# Nanobody variants against a bacterial DUF304 domain-containing protein

Target, a bacterial DUF304 domain-containing protein: MVFMGFQTSHAKIGYSRYEFGKIFQIYSQNVYAGLFRDFSFTEINGQFFISFREEAGKTPLITVEKRRLGPDTNLFVATTPGPKGQPVEIVRSEKIDLFAERLKDEINEMRENKTHSGLRVVS

Starting nanobody, numbered sequentially along the chain: QLQLVESGGGLVQAGGSMRLSCAASGFIGTLLLGWHRQAPGKQRELVAKIRFDDTSYDDSVKGRFTISRDNTKNTVYLQMNSLKVEDTAVYYCAATRYVIGDSVTYWGQGTQVTVSS

This is the structural model for those sequences.
């Protein structure tokens, strides 16, 4: 795996080493469960997207984006495919630590609902 | 897993106000939250929903009802003003979690709101 765009050498919407590390930690914590096998980093129009996939070449299961809201303010957003395949935002926060905590929790809930095939928790 | 418990329903005169609360057993800040209602002999209908900072209302309640939430208390609210007899229904709290390619919706037990003339 190659961590392109880690460095703040990209002028506008790169991830800091700390930010990238927090996001990668979430990916790596879920590899053993078989949910993710591919971690990729894609640049589109100067913006960097981090994707967690079941395997390379497939539609991302989770996509992380960093959006600029203002001069000193950025927003971290995670999306996942919805029931019709449409991207749905599942986590958003201006603070990387809170974003990472919430994304980890959301992925844990997703894993509980997906990896127990044929068994769903519905109230 | 996620449990939702509504409270605050009851009898109110037309023109009155009432606030419904829905307490959740877990964090709600990442969920699509909504209030639905079912009047006698009618289908359950969405009344209001909130996700992050975005709210949406059925046309029949716009300007009268306000959905809000307090993430620190894991509670969602429905403030109902200028109540009409037509608002009489069982009101249900709902929370939807998106799970890769699917969704799961959790429902409360419902609370009766009766608006008398």
């Amino acid at each position: 795996m190659v961590f392109m765009g880690f460095q703040t050498s990209h002028a506008k919407i790169g991830y800091s080493r700390y930010e990238f590390g927090k996001i990668f930690q979430i990916y790596s914590q879920n590899v053993y469960a078989g949910l993710f096998r591919d971690f990729s980093f894609t640049e589109i129009n100067g913006q960097f997207f981090i994707s967690f996939r079941e395997e390379a070449g497939k539609t991302p299961l989770i996509t992380v984006e960093k959006r600029r809201l203002g001069p000193d303010t950025n927003l971290f957003v995670a999306t996942t495919p919805g029931p019709k395949g449409q991207p749905v935002e599942i986590v958003r926060s201006e603070k990387i630590d809170l974003f990472a905590e919430r994304l980890k929790d959301e992925i844990n809930e997703m894993r509980e609902n997906k990896t127990h095939s044929g068994l769903r928790v519905v109230s | 897993q996620l449990q939702l418990v509504e409270s605050g329903g009851g009898l109110v005169q037309a023109g009155g106000s009432m606030r419904l609360s829905c307490a959740a057993s877990g964090f709600i800040g990442t969920l699509l939250l909504g209030w639905h209602r079912q009047a006698p002999g009618k289908q359950r209908e969405l009344v209001a929903k909130i996700r992050f900072d975005d709210t949406s209302y059925d046309d029949s309640v716009k300007g009268r009802f306000t959905i809000s939430r307090d993430n620190t208390k894991n509670t969602v609210y429905l403030q109902m003003n200028s109540l009409k007899v037509e608002d009489t229904a069982v009101y249900y709290c709902a929370a939807t979690r998106y799970v890769i390619g699917d969704s799961v919706t959790y429902w409360g037990q419902g609370t009766q709101v009766t608006v008398s003339s």

All structures and binding outcomes here are model predictions, and experiments might show otherwise.

## Step 1: Methionine in place of Ile100

The binder's Ile100, in CDR3, rests against target Leu61 and Met110, and its backbone hydrogen-bonds to Lys114. With methionine here, the variant outperforms the start in silico and becomes the running best. Met100 touches target Leu35, Phe36, Leu61, Ile62, Met110 and Lys114, while its backbone bond moves to Thr80. The longer, unbranched side chain probably reaches further into this largely hydrophobic pocket.

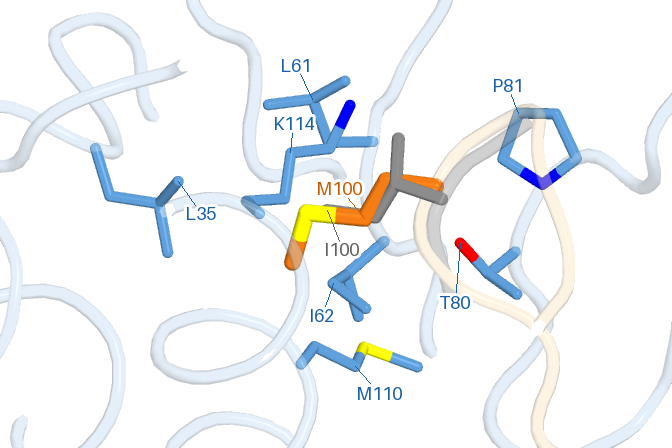
Methionine (orange) in place of Ile100 (gray), with target residues including Leu35, Leu61 and Met110 in blue. Dashes in these pictures mark polar contacts in a single prediction; the description keeps to bonds found in a majority of the models.

## Step 2: Tryptophan in place of Gly101, histidine in place of Tyr106

Binder Gly101 shares a backbone hydrogen bond with target Pro81, and binder Tyr106 hydrogen-bonds to target Asn113. Swapped to tryptophan and histidine respectively, they give a variant that greatly underperforms the running best in silico. It cannot be placed reliably on the target, so contacts offer no explanation, and either swap could be responsible.

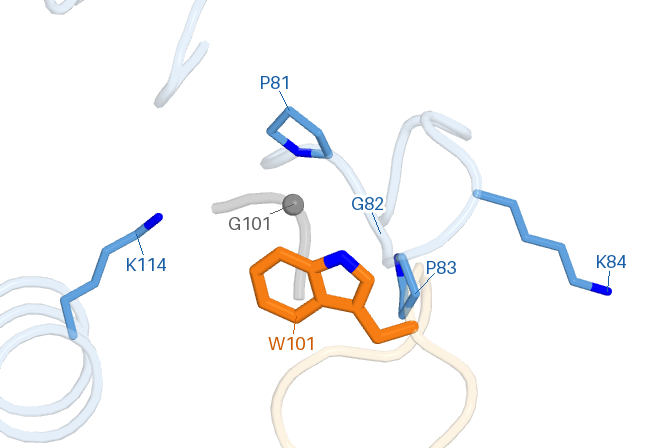
Tryptophan in place of Gly101, laid onto the earlier design's pose near target Pro81, Gly82 and Pro83.

## Step 3: Isoleucine in place of Val104

Isoleucine adds one carbon to binder Val104, which leans on target Asn113. The variant ties with the running best in silico, and valine stays. Ile104 meets the same asparagine, while binder Met100 loses contact with target Lys114. The extra carbon apparently finds little to do.

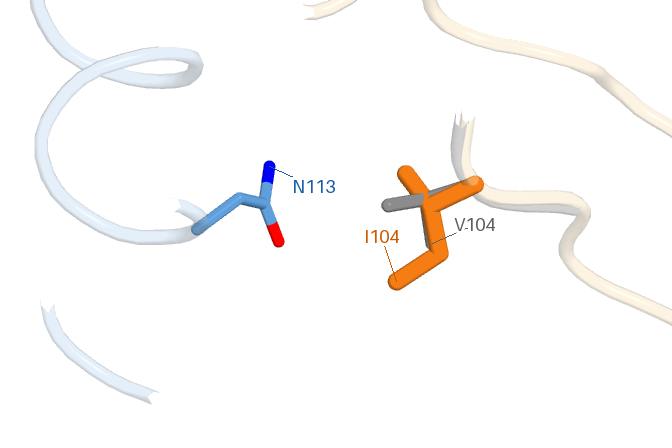
Isoleucine in place of Val104, beside target Asn113.

## Step 4: Phenylalanine in place of Met100, tryptophan in place of Gly101

Two aromatic residues replace binder Met100, seated in the pocket around target Leu61 and Met110, and binder Gly101, bonded to the backbone of target Pro81. The pair outperforms the running best in silico, and both swaps are carried forward.

Phe100 contacts target Leu35, Leu61, Ile62, Met110 and Lys114. Trp101 keeps the backbone bond and lies across target Thr59, Leu61 and Pro81. The rings may bury more nonpolar surface, though their contributions are not separated. Since Trp101 is tolerated here, histidine becomes the likelier cause of the loss in step 2.

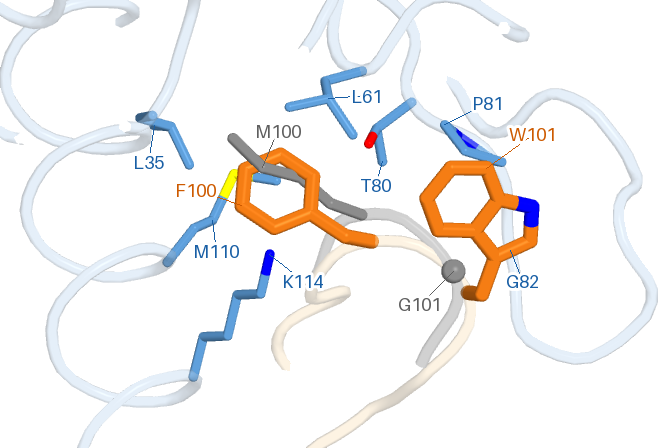
Phenylalanine in place of Met100 and tryptophan in place of Gly101, with target Leu35, Leu61, Pro81 and Met110.

## Step 5: Arginine in place of Tyr98

The ring of binder Tyr98 sits against target Pro83 and Val88. With arginine instead, the design underperforms the running best in silico by a wide margin. Arg98 reaches target Thr80, Val88 and Ile90, but its binder neighbours lose ground: Val99 leaves target Met110, Phe100 leaves target Ile62, and Trp101 loses its backbone bond. A flexible, charged side chain probably suits this nonpolar patch poorly and unsettles the loop.

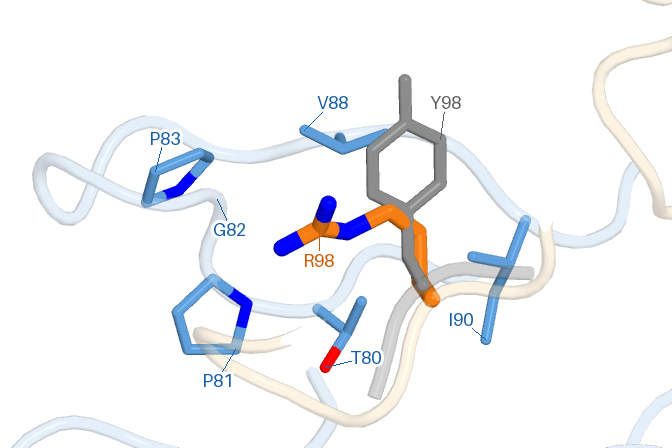
Arginine in place of Tyr98, with target Thr80, Pro83, Val88 and Ile90.

## Step 6: Threonine in place of Trp101, methionine in place of Ser103

Threonine replaces binder Trp101, which covers target Thr59, Leu61 and Pro81, and methionine replaces binder Ser103, which only grazes target Pro83. Together they underperform the running best in silico. Thr101 retains Pro81 and the backbone bond but gives up the other two partners. Met103 settles against target Pro83, and binder Thr30 gains target Ile90. The cost could lie in either threonine's branched shape or methionine's bulk.

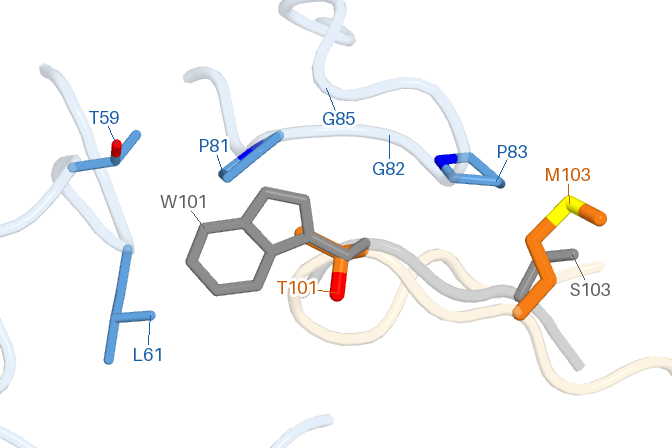
Threonine in place of Trp101 and methionine in place of Ser103, with target Thr59, Leu61, Pro81 and Pro83.

## Step 7: Aspartate in place of Tyr106

This swap puts aspartate where binder Tyr106 hydrogen-bonds to target Asn113. In silico, the result underperforms the running best. Asp106 makes no lasting contact with the target, probably because it is too short to span the gap that tyrosine bridges. Loss of that reach may also have mattered for histidine in step 2.

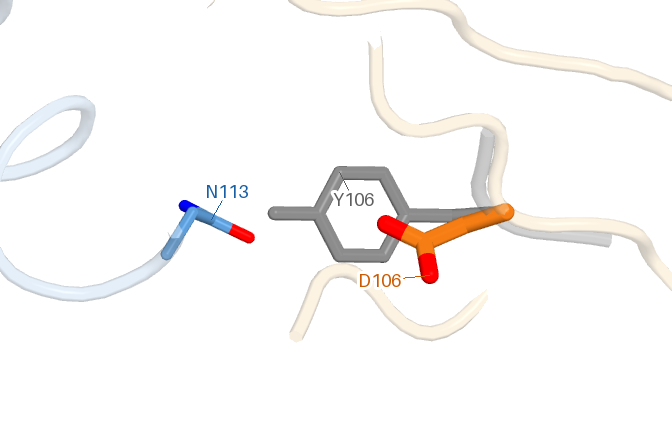
Aspartate in place of Tyr106, with target Asn113.

## Step 8: Arginine in place of Trp101

Arginine takes over from binder Trp101, whose ring lies over target Thr59, Leu61 and Pro81. The variant performs on a par with the running best in silico, so tryptophan remains. Arg101 preserves the contact and backbone bond with Pro81 and adds a hydrogen bond to the Thr59 backbone, while binder Thr30 gains target Ile90. These additions may offset the lost ring, or the side chain here may matter little.

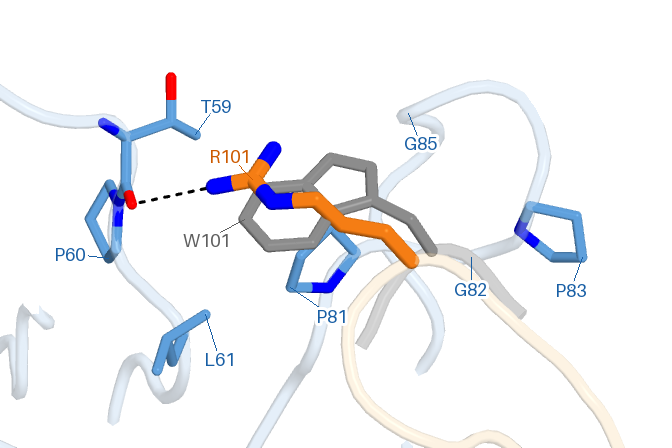
Arginine in place of Trp101, with target Thr59, Leu61 and Pro81.

## Step 9: Aspartate in place of Val104

Binder Val104, in contact with target Asn113, becomes aspartate, similar in size but charged. This design heavily underperforms the running best in silico. Asp104 hardly reaches the asparagine, a small change in contacts for so large a loss. Given that isoleucine is tolerated, a plausible cause is the cost of partly shielding a charge from water where a nonpolar group sat.

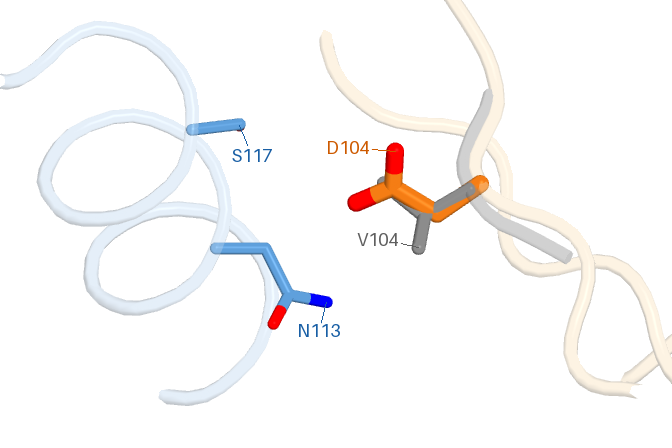
Aspartate in place of Val104, with target Asn113 and Ser117.

## Step 10: Isoleucine in place of Phe100

The starting isoleucine returns in place of binder Phe100, which touches target Leu35, Leu61, Ile62, Met110 and Lys114. The reversion underperforms the running best in silico. Ile100 keeps Leu35, Leu61 and Met110, but misses Ile62 and meets Lys114 through a backbone hydrogen bond instead. As in step 1, the pocket seems to prefer a side chain that extends further than isoleucine.

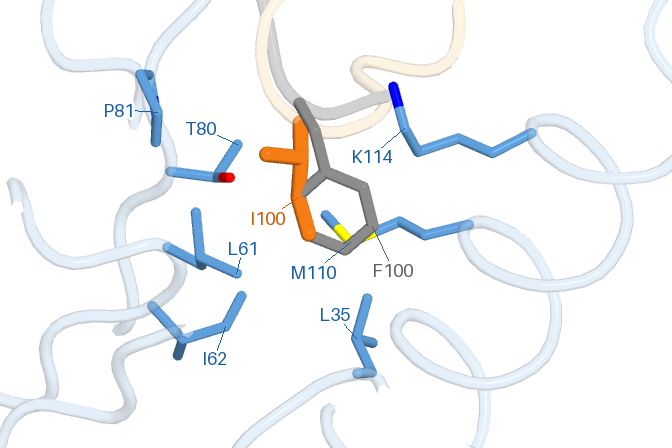
Isoleucine in place of Phe100, with target Leu35, Leu61, Ile62, Met110 and Lys114.

## Step 11: Proline in place of Phe27

In CDR1, binder Phe27 lies against target Arg102. Proline at this position underperforms the running best in silico. Pro27 has no stable partner on the target. An aromatic face pairs well with arginine's flat, charged group, so losing it is a likely cost, although proline may also distort the loop.

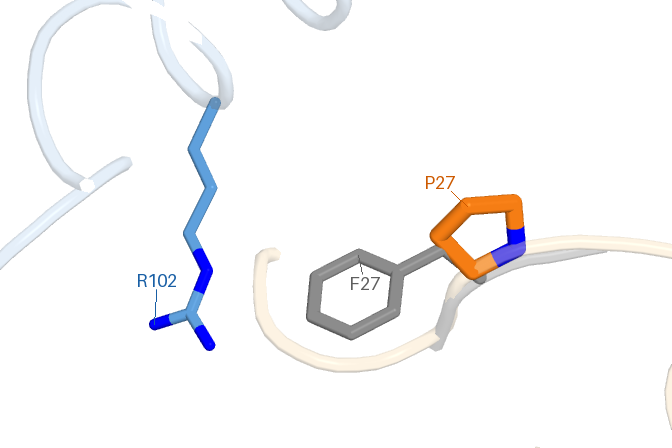
Proline in place of Phe27, with target Arg102.

## Step 12: Glycine in place of Trp101, isoleucine in place of Val104

Glycine removes the binder ring that covers target Thr59, Leu61 and Pro81, while isoleucine replaces binder Val104 beside target Asn113. The combination roughly matches the running best in silico and is not adopted. Gly101 keeps only the backbone bond to Pro81, and Ile104 brushes target Asn113 and Val121. Because isoleucine alone makes little difference in step 3, the tryptophan ring appears dispensable despite its contacts.

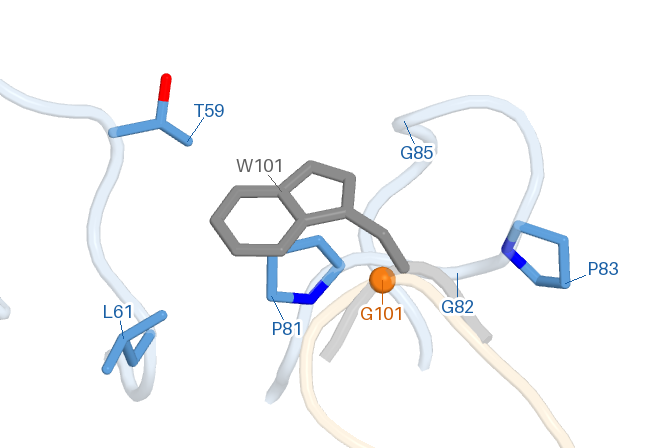
Glycine in place of Trp101, with target Thr59, Leu61 and Pro81.

## Step 13: Asparagine in place of Thr30, glutamine in place of Trp101

Asparagine replaces binder Thr30, which hydrogen-bonds to target Glu106, and glutamine replaces binder Trp101 over target Thr59, Leu61 and Pro81. The double swap underperforms the running best in silico. Asn30 still bonds to Glu106 and adds a bond to the backbone of target Ile90, while Gln101 retains only Pro81, including the backbone bond. The tolerance of position 101 for glycine and arginine casts some suspicion on Asn30, but neither swap is tested alone.

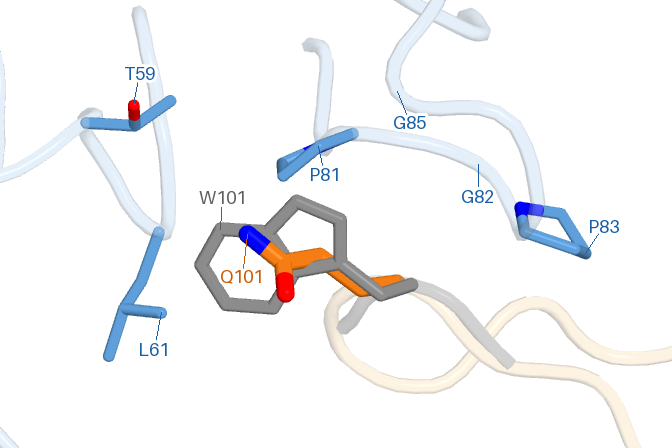
Glutamine in place of Trp101, with target Thr59, Leu61 and Pro81.

## Step 14: Glycine in place of Arg97, tryptophan in place of Phe100

Binder Arg97 forms a salt bridge with target Glu106 and touches Glu109, while binder Phe100 occupies the hydrophobic pocket. With glycine and tryptophan respectively, the design severely underperforms the running best in silico. No dependable binding arrangement emerges from which to read contacts. A lost charge pair, a looser loop and an overfilled pocket are all possible causes.

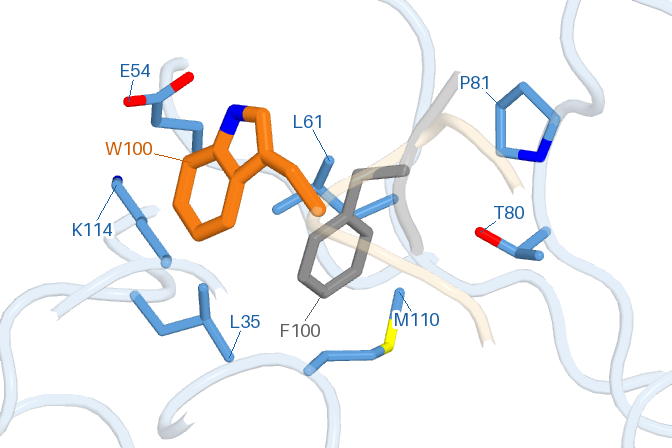
Tryptophan in place of Phe100, with target Leu35, Leu61, Met110 and Lys114.

## Step 15: Tryptophan in place of Asp102

Binder Asp102 makes only glancing contact with target Gly82 and Pro83. The tryptophan variant underperforms the running best in silico. Trp102 merely skims Pro83, so the swap probably leaves a large nonpolar ring exposed where aspartate was comfortably hydrated.

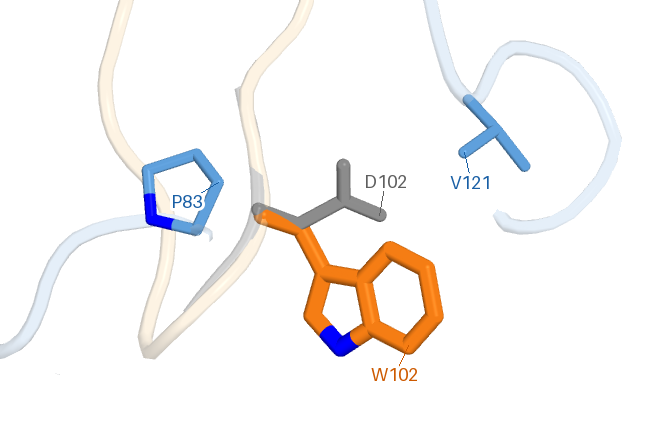
Tryptophan in place of Asp102, with target Pro83 and Val121.

## Step 16: Histidine in place of Arg51

In CDR2, binder Arg51 hydrogen-bonds to the backbone of target Glu89. Histidine here outperforms the running best in silico and is carried forward. His51 keeps the bond and also rests against Glu89. Elsewhere, binder Thr30 and Tyr98 gain contact with target Ile90, and binder Asp53 forms a salt bridge with target Arg92. The more compact side chain may let the nanobody settle closer along this target strand.

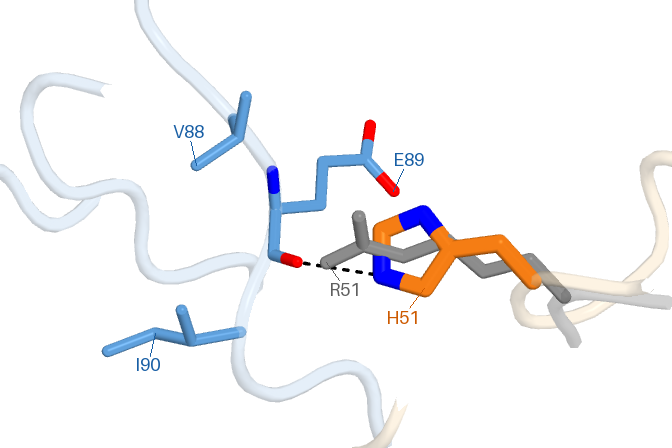
Histidine in place of Arg51, with target Val88, Glu89 and Ile90.

## Step 17: Threonine in place of His51

Threonine, smaller again, replaces binder His51, which touches target Glu89 and bonds to its backbone. In silico, this swap underperforms the running best. Thr51 holds no consistent target contact, suggesting that a shorter residue helps only while it can still reach the strand.

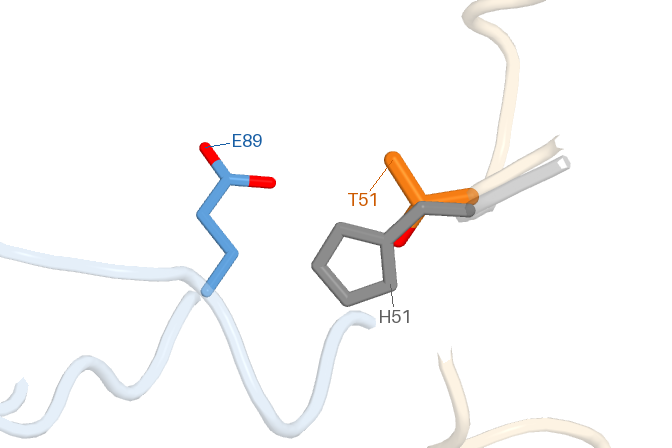
Threonine in place of His51, with target Glu89.

## What the target wants from a binder

The overall best is the design from step 16, which far outperforms the start in silico. It carries histidine in place of Arg51, phenylalanine in place of Ile100 and tryptophan in place of Gly101.

Final nanobody: QLQLVESGGGLVQAGGSMRLSCAASGFIGTLLLGWHRQAPGKQRELVAKIHFDDTSYDDSVKGRFTISRDNTKNTVYLQMNSLKVEDTAVYYCAATRYVFWDSVTYWGQGTQVTVSS

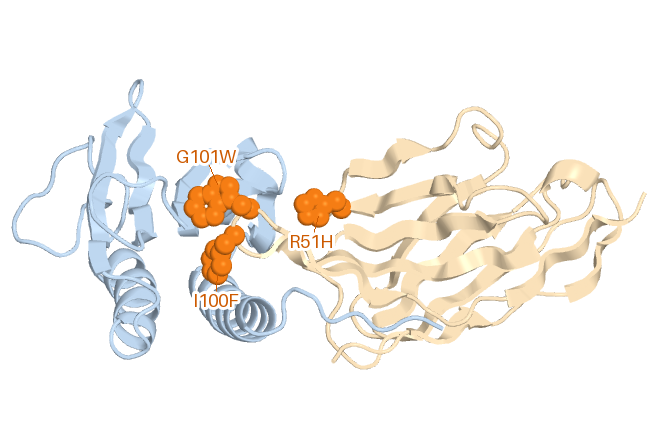
The final complex, with the target pale blue, the binder pale orange and the side chains that differ from the start as orange spheres.

The predictions favor a largely hydrophobic CDR3. Binder position 100 does best with phenylalanine in the pocket formed by target Leu35, Leu61, Ile62 and Met110. Tyrosine suits position 98, against target Pro83, Val88 and Ile90. Beside target Asn113, the binder is best served by valine or isoleucine at 104 and tyrosine at 106. Position 101 accepts tryptophan, arginine or glycine, each retaining the backbone bond to target Pro81.

Around this core, the predictions favor histidine at binder position 51, bonded to the backbone of target Glu89, and phenylalanine at 27, against target Arg102. The best design also pairs binder Arg97 and Thr30 with target Glu106, and binder Asp53 with target Arg92, although no single swap tests these pairings. The changes to avoid are arginine at 98, aspartate at 104, a bulky ring at 102, and residues at 27, 51 or 106 too short to reach their partners.